# Fitting a minibinder to 3-mercaptopyruvate sulfurtransferase

A helix bearing two tryptophans, the loops around it and both ends of the target chain form the surface that this 77-residue minibinder covers with its β-sheet. The target is 3-mercaptopyruvate sulfurtransferase from Chryseobacterium. All structures and binding effects here are computed; nothing was measured.

Target sequence: MTPIISAFDLKNLTENLVILDARAGKDAYHNYLIKHIKEARFIDLDKDLAEIGEDAAFGGRHPLPNIKKFGETISLLGISENSHIVVYDDKNGSNAASRTWWMLKSFGLKNVQVLDGGIQIAEKEGLKFSSGEETFQKSELLKTKNWLLPISSL

Starting binder: MKLRPRFNGPASVAFEADGELFLVEVTTEEELERVVEEVEERVRRNPDEEVTFLIFFADGSVAIYHYNGDEWELLIS

The two are predicted to dock like this:
């Protein structure tokens, strides 16, 4: 699966679709409540990233949070093993959405894509938008003990 | 195009190939060049394999390169 998806192709997805709003910053949740892609669920990566700031590595040089905490986040977002996950941000995928993609892939989720052009292109291309909270069922906690990759150094 | 990520100081470098995932911390341009060579060697050994290469920069930005089985494409920067 290619790591990116266009807004055009996203319009045509329906099966097992989970859209994640991964916008970051102090106003991110407020901006989500004002306007987000219809049915998008807010993922709060700032909670997991607070101790490492805005640098390139999560928790030092590692872009991976605590796996048990992230597994709980996945369950609360209603993500299952068969979900087709599309993640967006407001930086054309070049920030939090790409980090979220890597975290989801590293957790063992296979069907993950970043929305090309972010929320700005989604609006321009005529995707539907909503305000306020979205309603969805949480999923069963996925059982994983470790991230799928070893960390190596060269 | 070729896989030519810029070096802007210490970074996390990752790649995904055929469901296998790798993460490497680089602190010098030479270390980045070694990772790029490892990825290119994998591509040479498996020319039909798709590879996704990511670099997480210190400023919080991410670049994504994708090898589609024929050439590299810069998808996100």
């Amino acid at each position: 699966m290619t790591p990116i998806i266009s807004a055009f192709d996203l319009k045509n997805l329906t099966e097992n679709l989970v859209i994640l709003d991964a916008r970051a910053g102090k106003d991110a949740y407020h901006n989500y409540l004002i306007k987000h892609i219809k049915e998008a669920r807010f993922i709060d990566l700032d909670k997991d990233l607070a101790e490492i700031g805005e640098d390139a590595a999560f928790g030092g040089r590692h872009p991976l949070p605590n796996i048990k905490k992230f597994g709980e986040t996945i369950s609360l977002l209603g993500i299952s093993e068969n979900s087709h996950i599309v993640v967006y941000d407001d930086k054309n995928g070049s920030n939090a959405a790409s980090r979220t993609w890597w975290m989801l892939k590293s957790f063992g989720l296979k069907n993950v894509q970043v929305l090309d052009g972010g929320i700005q292109i989604a609006e321009k291309e005529g995707l539907k938008f909503s305000s306020g909270e979205e309603t969805f069922q949480k999923s069963e906690l996925l059982k994983t003990k470790n991230w799928l990759l070893p960390i190596s150094s060269l | 195009m070729k896989l030519r990520p810029r070096f802007n100081g210490p970074a996390s470098v990752a790649f995904e190939a055929d469901g296998e995932l790798f993460l490497v911390e680089v602190t010098t341009e030479e270390e980045l060049e070694r990772v790029v060579e490892e990825v290119e060697e994998r591509v040479r050994r498996n020319p039909d394999e798709e590879v996704t290469f990511l670099i997480f920069f210190a400023d919080g930005s991410v670049a994504i390169y994708h090898y589609n089985g024929d050439e590299w494409e810069l998808l996100i920067s």

Each trial makes substitutions in the working design, the best binder so far, and is compared with it. Substitutions carry forward only where stated.

## Strand 2 and its neighbors

What happens with S12V on strand 1, and L21W and L23I on strand 2? The predicted loss is large. Binder Trp21 reaches target Trp101 but gives up leucine's contacts with target Leu148 and Leu149. Binder positions 12 and 23 also lose hydrogen bonds to the target backbone.

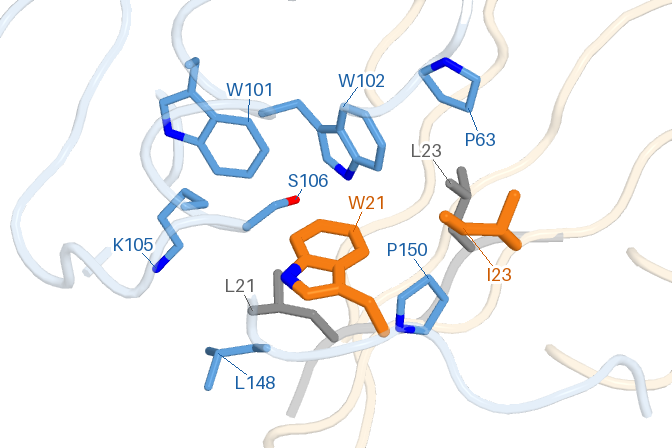
L21W and L23I near target Trp102 and Leu148, with old side chains gray, new ones orange and target residues blue. In every panel, a dashed line is a polar contact in that particular model; a bond that most other predictions lack is treated as absent in the text.

How do L21K, E31D and G60A fare? They score below the working design. Binder Lys21 leaves the two target leucines and lies against target Lys105, where like charges may repel. Binder Ala60 keeps its backbone hydrogen bond, and position 31 makes no lasting contact.

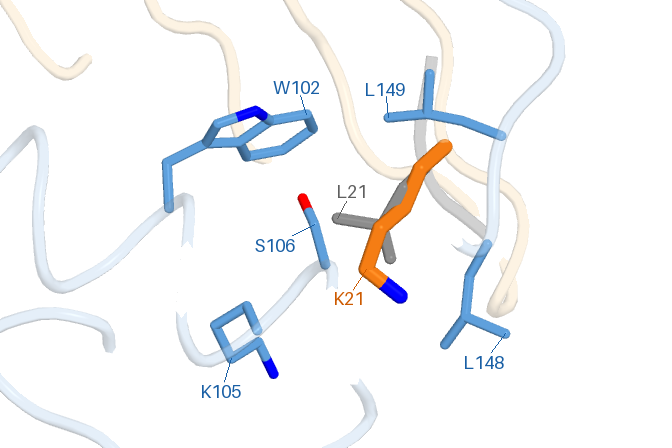
L21K near target Trp102, Lys105 and Ser106.

What about L23E, V24A and D70E? They bring a predicted gain and carry forward. Binder position 23 shifts its backbone pairing from target Ser152 to Leu149, and binder Ala24 settles against target Ile151, suggesting a better-seated strand. Binder Glu16 forms a salt bridge with target Lys105, while loop position 70 stays out of steady contact.

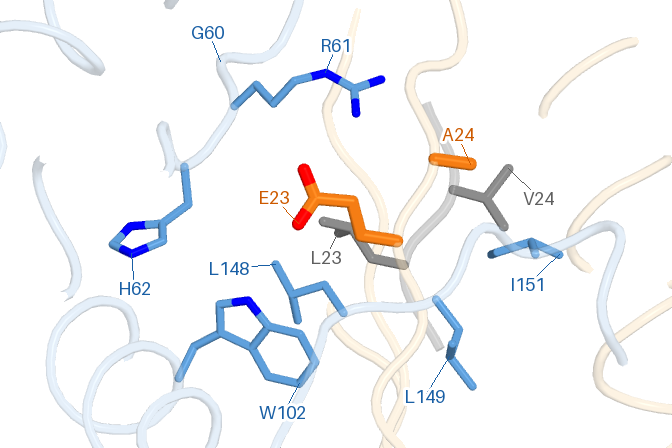
L23E and V24A near target Trp102, Leu149 and Ile151.

## The sheet over the target helix

Do F15Y, E25F and F56L help? The calculation strongly disfavors them. On strand 3, binder Leu56 keeps target Arg99 but loses Trp102, which the larger phenylalanine reaches. Binder Tyr15 moves from target Leu154 to Ile151, and binder Phe25 only grazes the target.

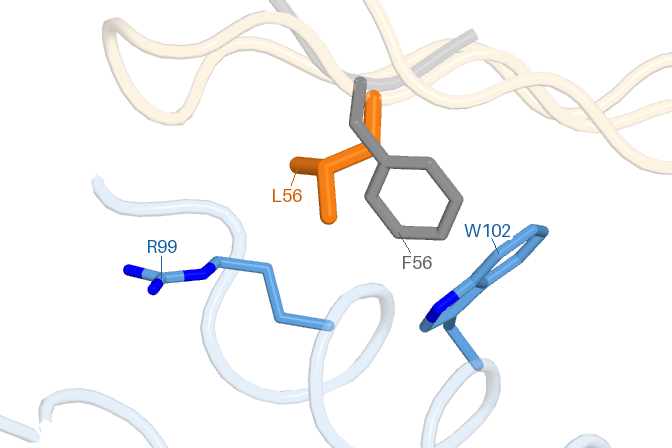
F56L near target Arg99 and Trp102.

And if F56L comes with S12V instead? The result is a poorer predicted binder. Both new side chains touch target Trp102, so leucine's reach cannot be the whole explanation. The cost may lie elsewhere: binder Leu21 loses that tryptophan, and binder Gly60 its hydrogen bond to target Asn95.

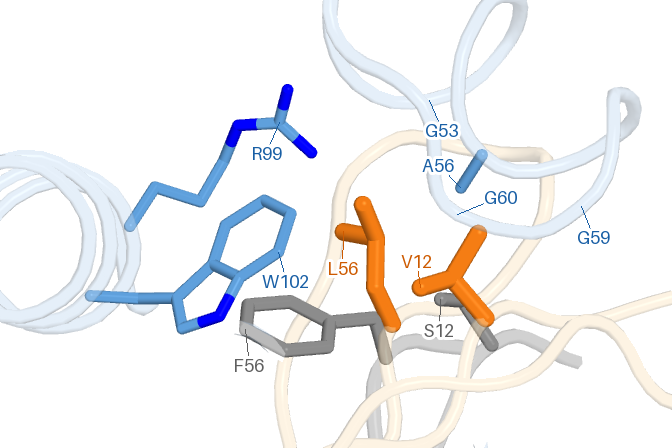
F56L and S12V near target Arg99 and Trp102.

What follows from A11S, L54Y and L75F? This trial scores far below the working design. Binder Tyr54 keeps target Trp101 but loses Trp102, and binder Phe75 keeps target Ile4 but loses Pro3. The rings may fit less well than leucines that each span two partners. Binder position 11 has no steady partner.

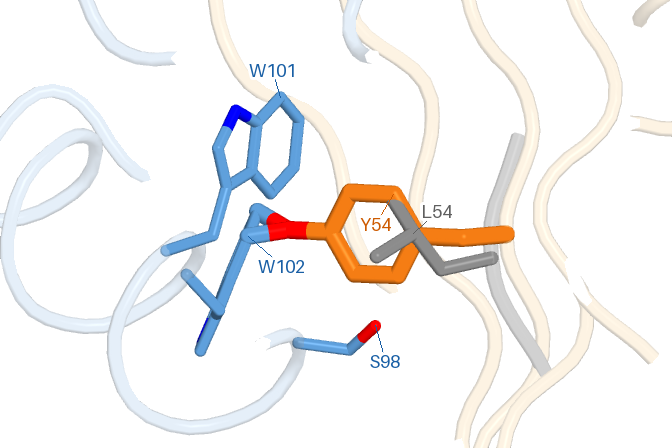
L54Y near target Ser98, Trp101 and Trp102.

## Both flanks of the sheet

How does the reversal E23L do alongside S61G and H66R? It gives a predicted loss. Binder positions 21 and 23 both lose backbone pairing with target Leu149, which suggests a loosened strand edge. On strand 4, binder Arg66 lacks histidine's contact with target Pro3.

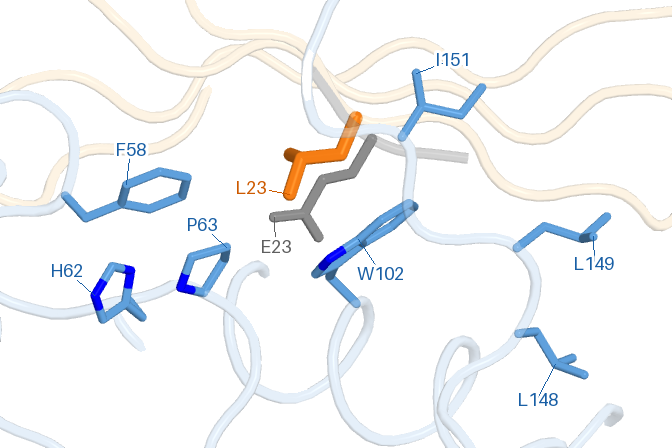
E23L near target Phe58, Trp102 and Leu149.

What do L21Y, G60S and I76N do? They make a far poorer predicted binder. The calculation cannot place it reliably, so the new contacts are unknown. Polar asparagine may ill suit the spot where binder Ile76 meets target Ile4 and Val114.

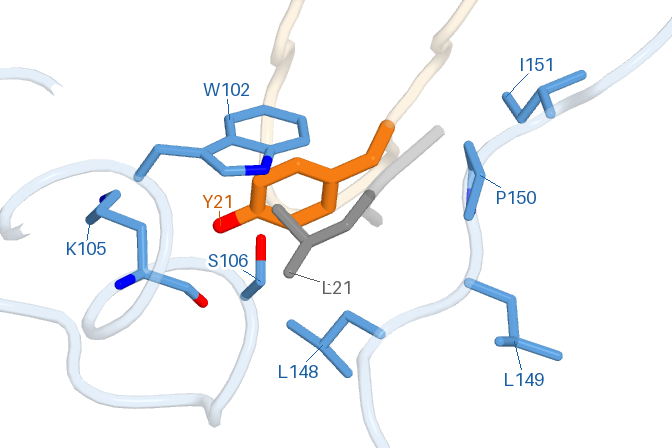
L21Y with target Trp102, Leu148 and Leu149.

Do E16Q and E25D matter? The pair is disfavored by the calculation. Neutral binder Gln16 cannot keep the salt bridge to target Lys105, a plausible cause, since binder position 25 only brushes the target before and after.

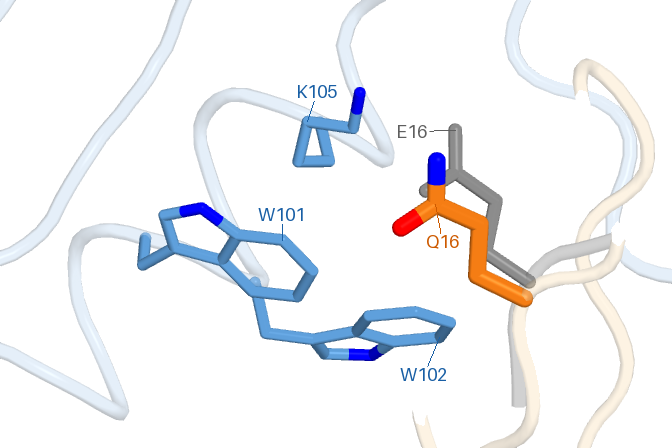
E16Q near target Trp101 and Lys105.

What comes of G19T in a loop and F22Y on strand 2? Predicted binding is about unchanged. Binder Tyr22 touches target Leu149, Ile151 and Leu154 just as phenylalanine does, so the added hydroxyl seems tolerated. Binder Thr19 finds no steady partner.

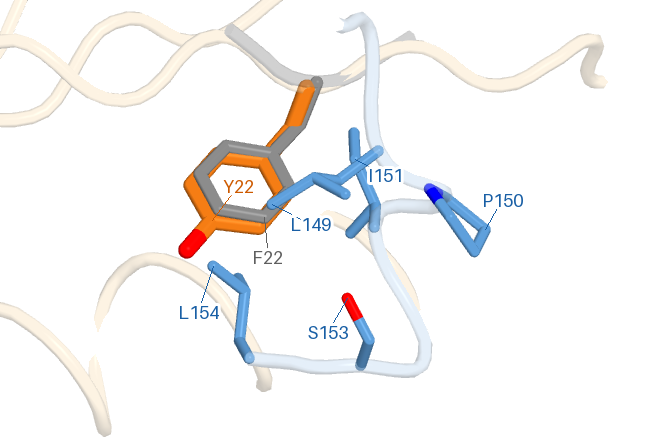
F22Y near target Leu149, Ile151 and Leu154.

How about S12N, A14L and E23I? A large predicted loss results. Binder Ile23 adds backbone pairing with target Ile151, so more hydrogen bonds are no guarantee. Binder Leu14 stays on target Trp102 while binder Leu54 loses it, perhaps through crowding.

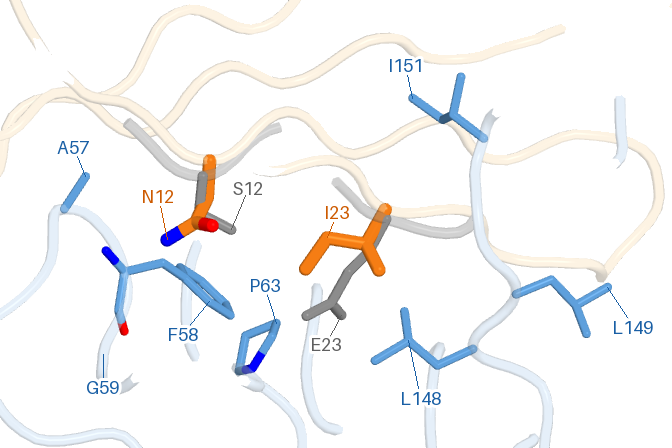
E23I and S12N near target Phe58, Pro63 and Ile151.

Where do L21G, H66R and S77D leave the binder? It scores far below the working design. Binder Gly21 keeps its backbone pairing but has no side chain to cover target Trp102, Ser106, Asn146 and Leu148. The salt bridge to target Lys105 also goes, while binder positions 66 and 77 keep their partners.

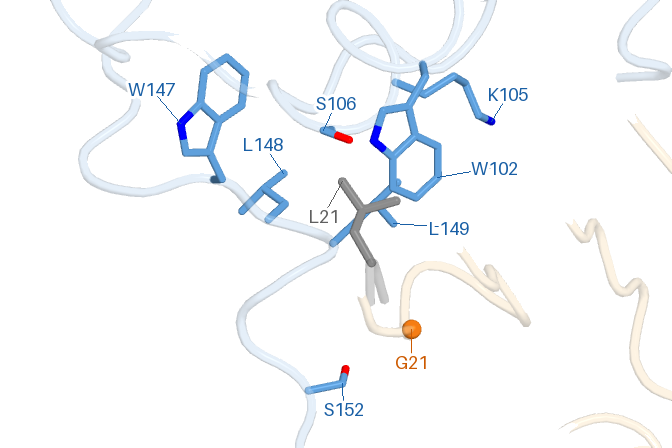
L21G near target Trp102, Ser106 and Leu148.

## Strand 4 and the surrounding contacts

What if S77D accompanies S12D and I64M? This is a better predicted binder and becomes the working design. Binder Asp12 lies against the oppositely charged target Arg61 and hydrogen-bonds to the backbone of target His62. The longer, flexible binder Met64 trades target Ser98 for Pro3 and Trp101. Either could contribute; binder Asp77 still only skims target Ser94.

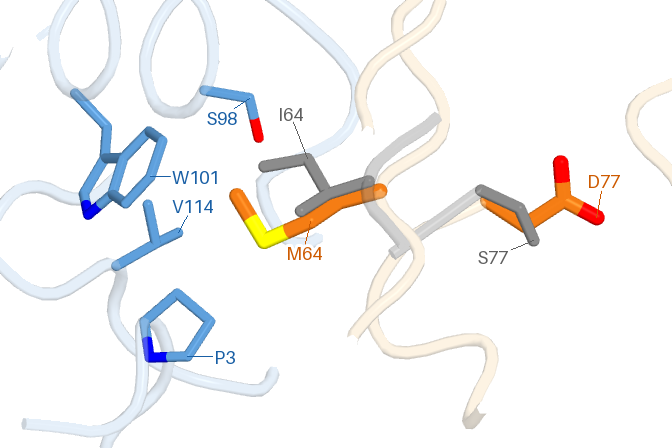
I64M and S77D with target Pro3, Ser98 and Trp101.

How do F15Y, E16Y and V62L compare? They are strongly disfavored by the calculation. Binder Leu62 loses valine's backbone pairing with target Ser94, possibly because its extra bulk shifts strand 4. Binder Tyr15 lets go of target Leu154, although binder Tyr16 hydrogen-bonds to target Lys105.

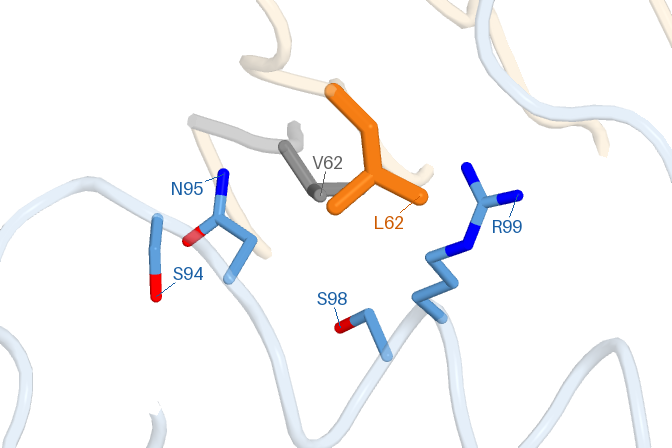
V62L near target Ser94, Asn95 and Ser98.

What is the effect of F22L, E23D and T52V? The trial ends in a predicted loss. The shorter binder Asp23 shifts its backbone pairing to target Ile151, while binder positions 22 and 52 retain their partners. These contacts do not clearly explain the result.

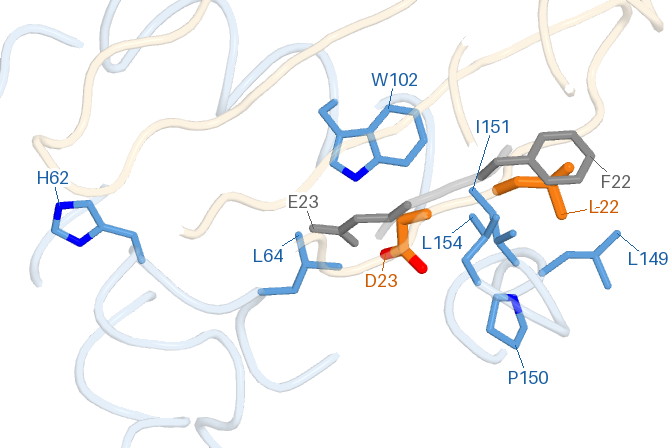
E23D and F22L near target Trp102, Leu149 and Ile151.

Do A63I and Y67R, both on strand 4, change anything? They score above the working design and are kept. Neither position steadily touches the target, before or after, so the effect may pass through the binder's fold. Binder Val13 gains target Ile151, and new hydrogen bonds reach target Met1 and Arg99, though the one to target His62 disappears.

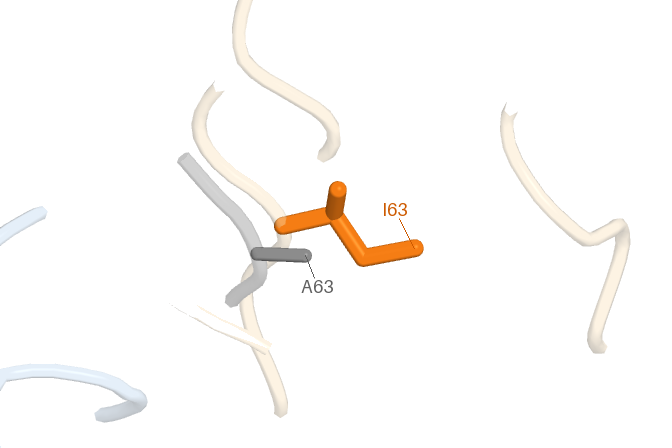
A63I, with no target residue close enough to draw.

## Around the target's N-terminus

What happens with E50Y in a loop and L75K on strand 5? The two designs score about level, and the working design stays. Binder Tyr50 drops the hydrogen bond to target Met1, which suggests it is dispensable. Binder Lys75 loses target Pro3 but keeps Ile4, perhaps using its hydrocarbon stem.

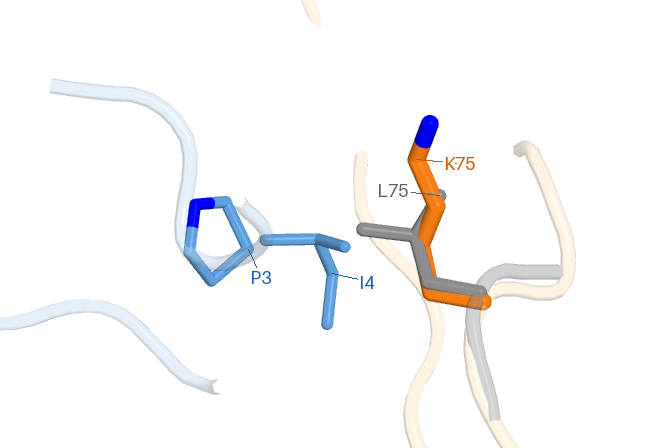
L75K near target Pro3 and Ile4.

And V35W, A58Y and M64I? The predicted loss is large. On the binder's helix, bulky Trp35 meets target Leu154 instead of Ile151, and strand 2 loses contacts with target Leu149, as if the target's tail were displaced. Binder Ile64 only grazes target Pro3, and binder Tyr58 hardly reaches target Arg61.

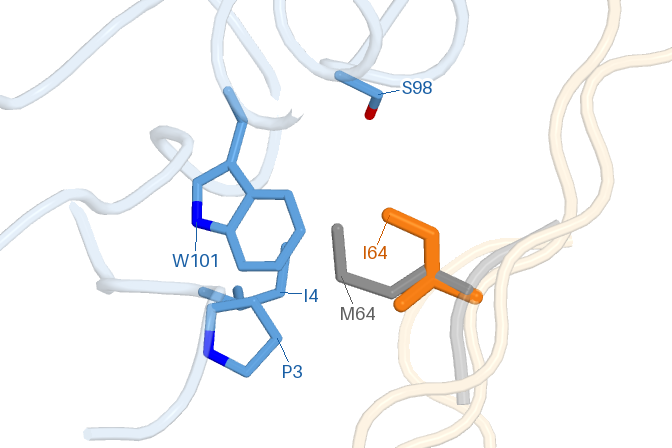
M64I near target Pro3, Ser98 and Trp101.

## The whole interface

The best design carries S12D, L23E, V24A, A63I, I64M, Y67R, D70E and S77D, and is a far better predicted binder than the start, with a confidently modelled interface.

Final binder: MKLRPRFNGPADVAFEADGELFEAEVTTEEELERVVEEVEERVRRNPDEEVTFLIFFADGSVIMYHRNGEEWELLID

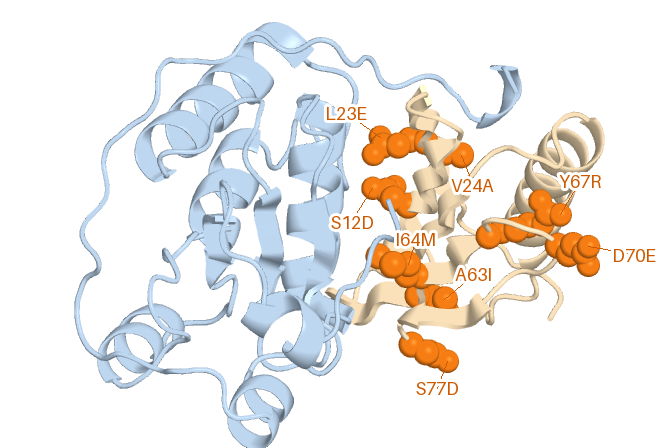
The final complex, with the target pale blue, the binder pale orange and side chains that differ from the start as orange spheres.

What does this target want? Because substitutions come in groups, preferences at single positions are inferences. The predictions favor a strand 2 paired with the backbone of target Leu149 and Ile151, carrying leucine at 21, an aromatic ring at 22, glutamate at 23 and alanine at 24. In the final model, binder Glu23 also hydrogen-bonds to target Trp102, and binder Glu16 forms a salt bridge with target Lys105.

Over the target helix, the predictions favor closely fitted nonpolar side chains: binder Ala14, Leu54, Phe56 and Val62. Binder Met64, Leu75 and Ile76 extend that cover toward the target's N-terminus. They disfavor combinations that replace binder Leu21, remove the charge at 16, shrink 56, or add bulk at 14, 35, 54 or 62.